# Refining a nanobody against ribosomal protein bS6

The target was small ribosomal subunit protein bS6 from an Acidimicrobiaceae bacterium: MRLYEIVTIIDSALEDDQIKAIVDKIVDITKTGGGSLRHVDRWGRRRFAYEMADRWEGYYVIVEIEATPEIVAEINRTLSISDGVLRHKSVRITDKAIAARIPRPPRAPQSVAN

The starting nanobody, numbered sequentially rather than by an antibody scheme: EVQLVESGGGLVQPGGSLRLSCAASGRIIRINSMGWYRQAPGKGRELVAGILSPSGVTGYADSVKGRFTISRDNAKNTLYLQMNSLRPEDTAVYYCAFRVEIEGGGIIVPRDYWGQGTLVTVSS

Predicted complex (target, then binder):
């Protein structure tokens, strides 16, 4: 089992029960495949800008699971055909992935005294 | 305003231990991640360890695995680094780093914060 985050951007016009149904698909596939749910993190309606990627407004949900690559592949396939899922991405959480989320301290600015 | 205050640095002999603390003050709506960077003299900044919130998943640089342990106290918005089996090459200024959400102008916005650094010197 490996740790994954399933980042899902859902059409913000959907009702809460429709959003829940999408999240439930991810959880059900995970459990049926023998994995486990660690956490569901609902960011809610947001506008996101990513370097070199499209700006996208939607309902953001992050689902953390312990799963096999096969479970993740089934989740990705299912989300790709799910109405209301605008974008999705699965990320394996490694030391490098965690490191990328820790903000690097800025270099101290050079000060010029007046 | 959010401020990070580091403590626990100092001079220690090789093989010794230190525990660093980083306490966040101010109004924080949500912490997304926390971690420690270090910068040795004449070198770049190196990630040491990180912890994701709320899940608590941790990651470490290869150079510190098995010797350092990152942990947190969510109730106190405080981050820790237990450093064991210290070596001279661990000598550096250690910086805590938080990625958080705060309230600004009636909305929730992401912000990054850093401490001023605490010096760890490992020497005989």

All structures and binding outcomes here were predicted by computer, not measured in the lab.

## CDR1 and CDR2 across the target's surface

For G59D, the predicted binding outlook was strongly negative. Binder G59, in CDR2, had only grazed target D95 and I98, and the variant could not be placed reliably on the target. Glycine has no side chain, so aspartate probably crowded this spot while bringing a negative charge near target D95. The starting design remained the baseline.

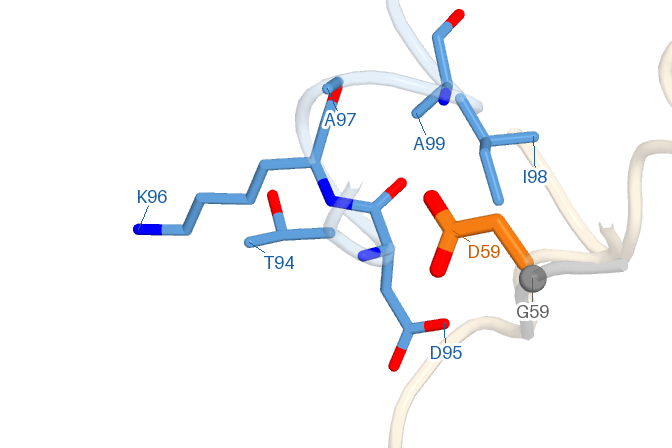
G59D laid onto the baseline pose near target D95 and I98, with the old side chain in gray, the new one in orange and target residues in blue. The close-ups each come from a single predicted structure, whose polar contacts are dashed; the text goes by what most predictions agree on, which may be fewer bonds.

Predicted binding strength for the R30S variant was lower than for the baseline. In CDR1, R30 had formed a salt bridge with target D41 and rested against target W43. Serine is too short and lacks the charge to do the same, which may be why no dependable pose emerged. Arginine stayed.

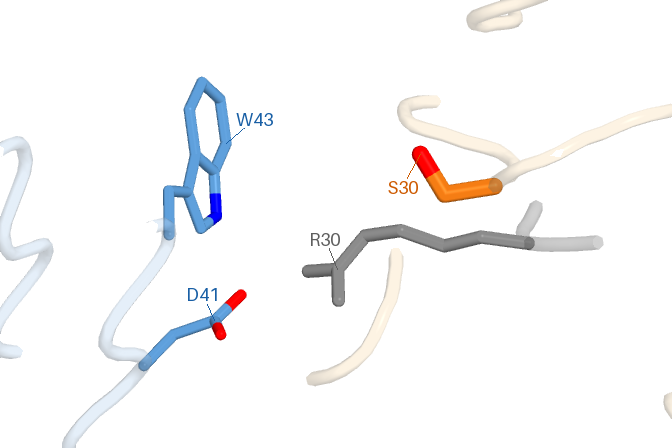
R30S beside target D41 and W43.

The binder was next altered by M34S+G50Y, and its modelled grip loosened sharply. M34 in CDR1 had brushed target I102, and G50 in CDR2 had brushed target I98 and I102. The variant's placement was uncertain. Tyrosine may not have fitted, or losing methionine may have weakened the nanobody's core, but the effects could not be separated. Both changes were dropped.

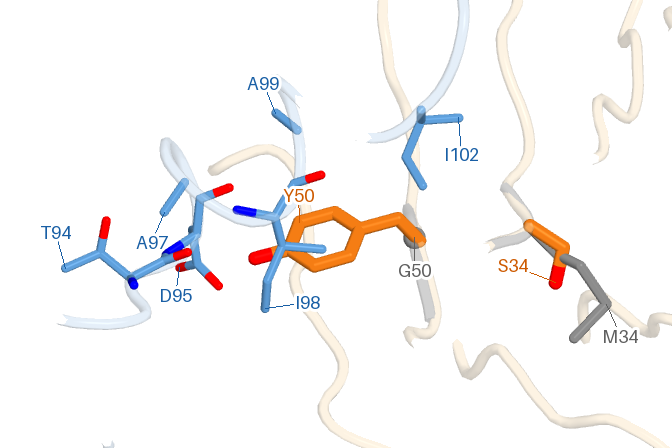
M34S+G50Y laid onto the baseline pose near target I98 and I102.

The L52P+D112E variant showed far poorer predicted binding and had no trustworthy pose. L52 in CDR2 had lain against target I98 and R101, and D112 in CDR3 against target P103. Proline shortens the hydrophobic reach and constrains the backbone, while glutamate holds its charge farther out. Either could have been responsible, and neither was kept.

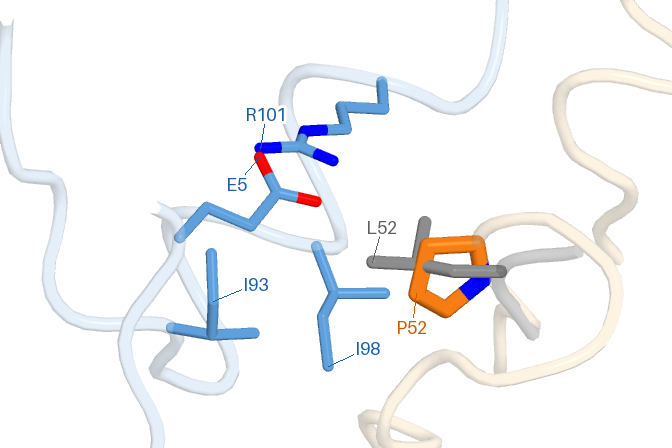
L52P laid onto the baseline pose near target I98 and R101.

For S33A, the predicted outlook was neutral. This CDR1 serine had hydrogen-bonded to the backbone of target R101 and leaned against that residue. Alanine kept the packing but lost the bond, suggesting that the hydroxyl added little. The baseline retained serine.

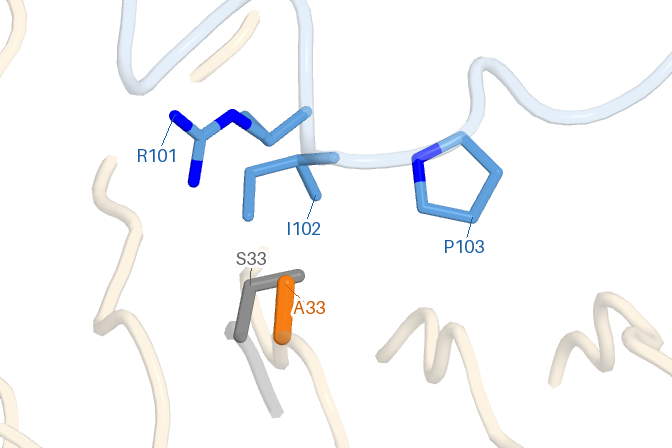
S33A beside target R101, I102 and P103.

## CDR2 against the target's strands

Binding for the V57T variant was predicted to be stronger than for the baseline. V57 in CDR2 had sat against target L3, whereas threonine hydrogen-bonded to target R38 and E64. Binder S55 also came to rest on target H39. Threonine has nearly valine's shape, with a hydroxyl replacing a methyl, so it probably suited these charged neighbors better without needing more room. This variant became the baseline.

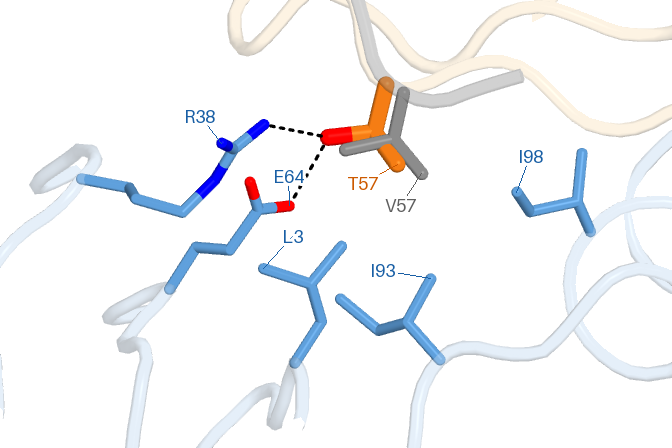
V57T among target L3, R38 and E64.

The binder was then altered by P54A+I107P, which tightened its predicted grip. At CDR2 position 54, alanine touched target H39 and D41 just as proline had. At CDR3 position 107, neither residue made lasting contact with the target. The contacts therefore did not explain the gain, and this comparison could not apportion it. Both changes entered the baseline.

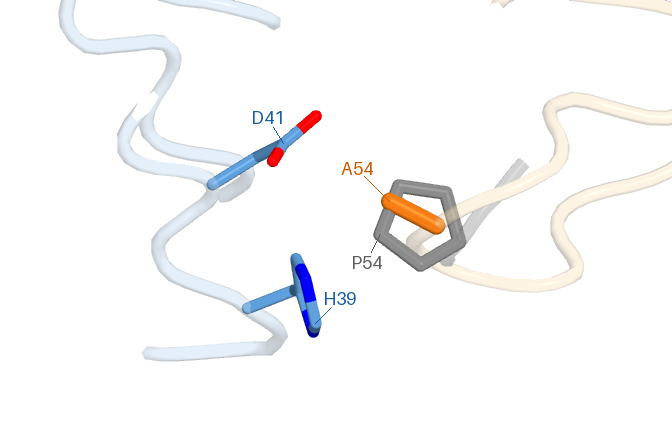
P54A beside target H39 and D41.

The A54P variant showed poorer predicted binding. It restored proline at 54 while leaving P107 in place, so here alanine was the better residue in its own right. Both still lay against target H39 and D41. Perhaps alanine's freer backbone let CDR2 settle more comfortably on the strand. A54 was retained.

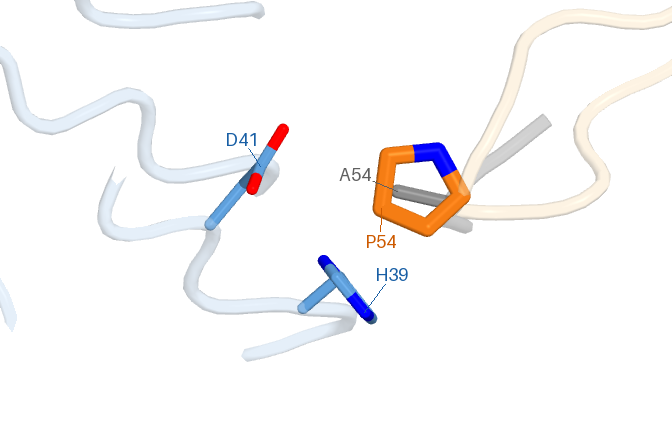
A54P beside target H39 and D41.

## CDR1 along the strand and helix

For S33A on the updated baseline, the predicted outlook was again neutral. Serine's hydrogen bond to the backbone of target R101 disappeared, and alanine only skimmed target R101 and I102. A hydrogen bond in a model need not be valuable, since the same groups could bond to water instead. Serine stayed.

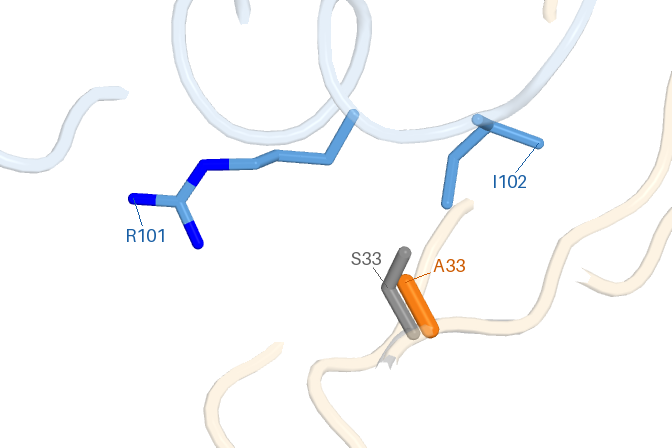
S33A near target R101 and I102.

Computed binding strength for the R30E+G35W variant was far below the baseline's, and its pose was unresolved. R30 had paired with target D41, though it also lay near the like-charged target R46. G35, also in CDR1, had just reached target I102. Glutamate could have been repelled by D41, and tryptophan could have overfilled the space at 35. With the blame unassigned, both were discarded.

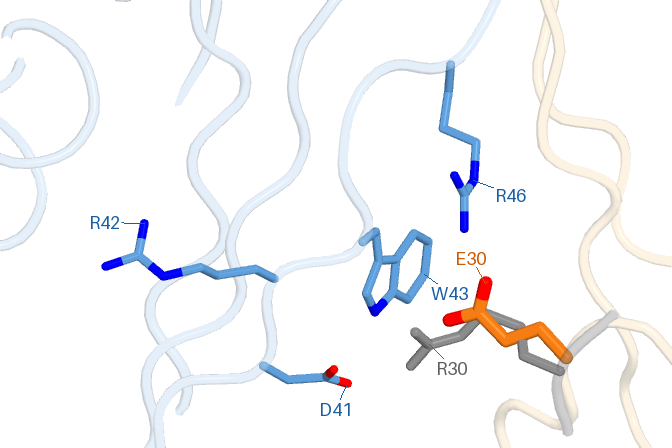
R30E laid onto the baseline pose near target D41, W43 and R46.

## CDR3 and the target's proline-rich tail

Altering the binder by A97L greatly loosened its predicted grip. A97, at the base of CDR3, had nestled against target P103, and leucine extended that contact to target R104 and P105. However, binder Y37 lost its hydrogen bond to the backbone of target I102, and binder W114 lost both its backbone hydrogen bond and its packing with target P103. The larger side chain apparently pushed the tail out of its seat on the framework, costing more than the added contact was worth. Alanine remained.

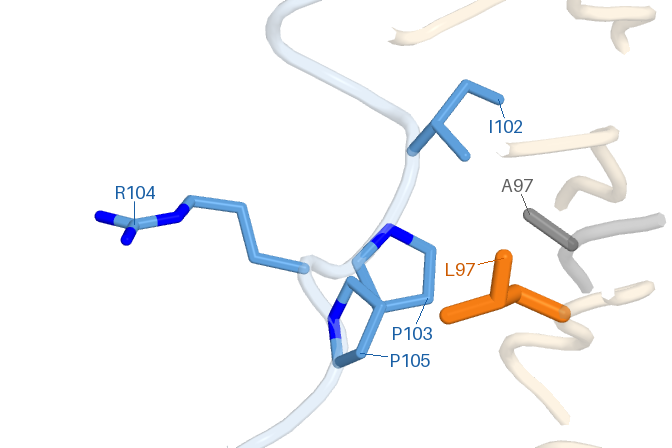
A97L against target I102, P103, R104 and P105.

The P107W variant showed weaker modelled binding. P107 in CDR3 had no persistent contact with the target, while tryptophan lay against target R47. Aromatic rings often stack well on arginine, so the new contact did not account for the decline. Proline may have been holding the loop in a useful shape, and it was kept.

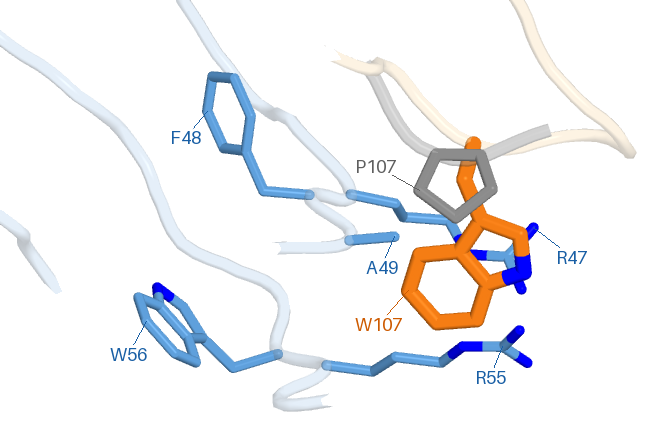
P107W near target R47, F48 and W56.

For Y113V, the predicted outlook was negative. Neither residue at this CDR3 position touched the target consistently, yet other contacts shifted. Binder Y37 moved its hydrogen bond from the backbone of target I102 to that of P103 and stopped packing against target R104. Binder W114 lost its bond to the target's P103 backbone. Y113 thus seemed to support the tail's binding site indirectly, perhaps by positioning the adjacent W114. The baseline kept tyrosine.

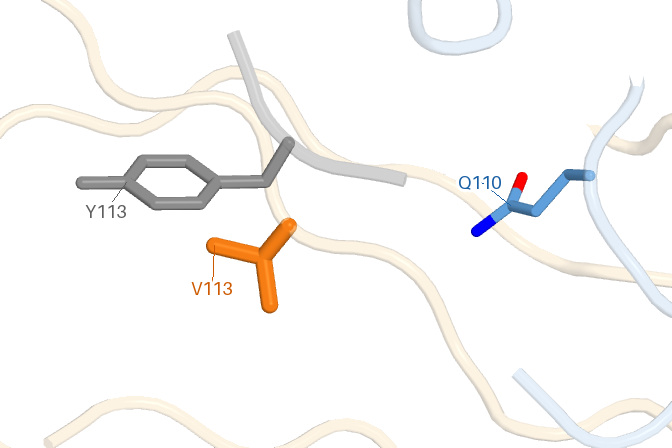
Y113V near target Q110.

## The CDR loops around the target's sheet and helix

Predicted binding strength for the T57V variant was lower than for the baseline. Valine gave up the hydrogen bonds to target R38 and E64 and returned to target L3. Binder S33 regained packing against target R101, evidently without making up the difference. Swapping in both directions supported the value of a hydroxyl at 57, and threonine stayed.

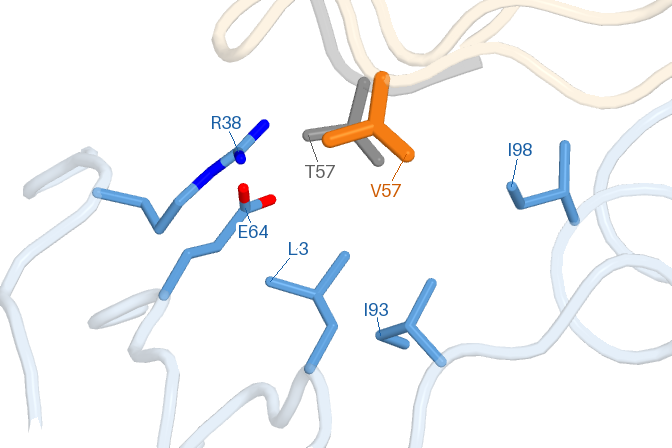
T57V among target L3, R38 and E64.

The binder was altered by R30T, and its computed grip became much looser. No reliable pose was found, so threonine's contacts were unknown. Replacing arginine ended its proximity to target R46, but also removed the side chain that had bridged to target D41. Together with R30S, this suggested that the salt bridge outweighed any repulsion and that a short polar residue could not stand in. R30 was retained.

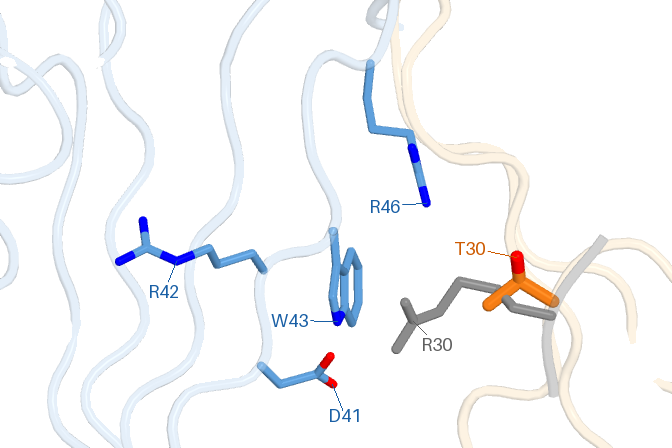
R30T laid onto the baseline pose near target D41, W43 and R46.

The G59D variant, made on the current baseline, again showed far poorer predicted binding and no settled pose. Glycine had still been only lightly touching target D95 and I98. The improvements elsewhere had apparently not made room for an acidic side chain beside this helix, so glycine remained. A residue with little contact can still be hard to replace.

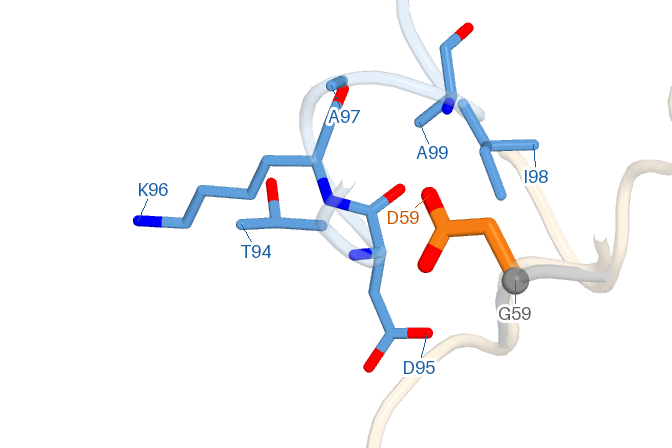
G59D laid onto the baseline pose near target D95 and I98.

For G104P, the predicted outlook was positive. Neither residue at this CDR3 position stayed in touch with the target, but binder I108 now packed against target W43 and Y60. Replacing flexible glycine with rigid proline probably favored a loop shape that presented the isoleucine to those aromatic rings. This variant became the baseline.

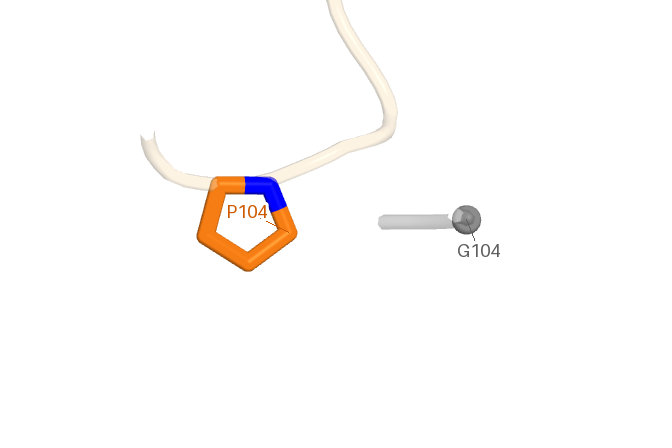
G104P with the previous binder laid onto the new pose and no target residue close enough to be drawn.

Modelled binding strength for the S55T variant was far lower than for the baseline. S55 in CDR2 had rested on target H39 and hydrogen-bonded to target E64. Threonine touched both but lost the bond, possibly because its extra methyl turned the hydroxyl away. Keeping the same functional group did not preserve the interaction, and serine stayed.

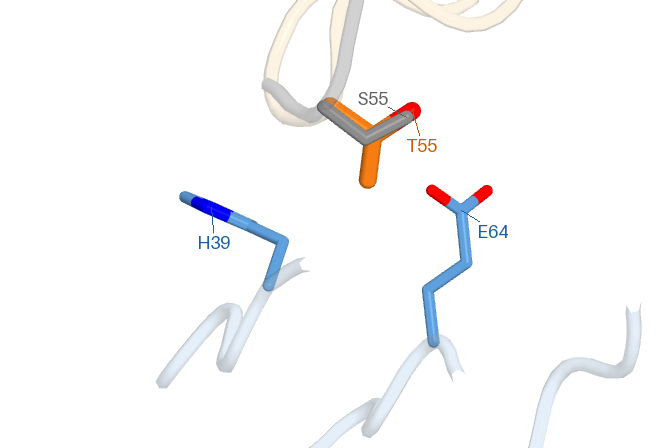
S55T beside target H39 and E64.

## The interface as a whole

The best design carried P54A+V57T+G104P+I107P. It had a confidently modelled interface and was predicted to bind far better than the starting nanobody.

Its sequence was: EVQLVESGGGLVQPGGSLRLSCAASGRIIRINSMGWYRQAPGKGRELVAGILSASGTTGYADSVKGRFTISRDNAKNTLYLQMNSLRPEDTAVYYCAFRVEIEPGGPIVPRDYWGQGTLVTVSS

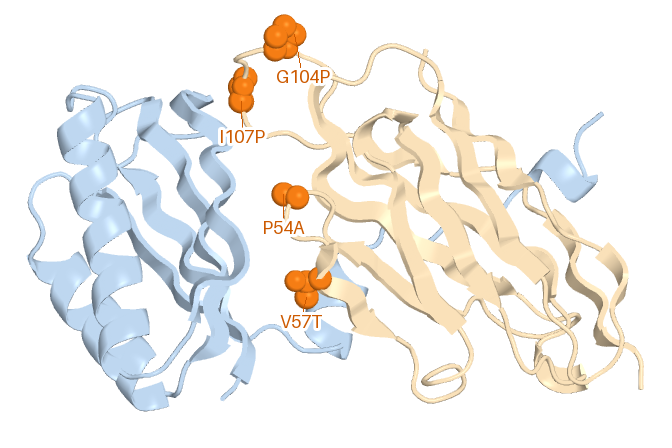
The whole final complex, with the target in pale blue, the binder in pale orange and side chains that differ from the start as orange spheres.

Along the target's strands, the predictions favored precisely placed polar groups. Binder position 30 called for arginine, reaching target D41 and W43. Position 55 called for serine, bonding to target E64, and position 57 for threonine, bonding to target R38 and E64. Alanine was preferred to proline at 54.

For the target's tail, from I102 to P106, they favored an undisturbed seat formed by binder Y37 and W114, with a small A97 and a supporting Y113. Binder R45, L47 and Y95 also lined this site, though they were never varied. At the target's helix, binder L52 packed against I98 and R101, binder K65 paired with D95, and position 59 was best left as glycine. Position 33 accepted either serine or alanine.

In CDR3, the predictions favored proline at 104 and proline over tryptophan at 107. In the final model, binder P107 rested on target R47, the hydrophobic binder I108 lay against target W43, R46 and Y60, and binder E101 formed a salt bridge with target R46.

The changes to avoid, by these predictions, were short polar residues at binder position 30, aspartate at 59, threonine at 55, valine at 57 or 113, and extra bulk at 97 or 107. Large side chains replacing glycine at 35 or 50 also warranted caution, although they were tried only alongside other changes.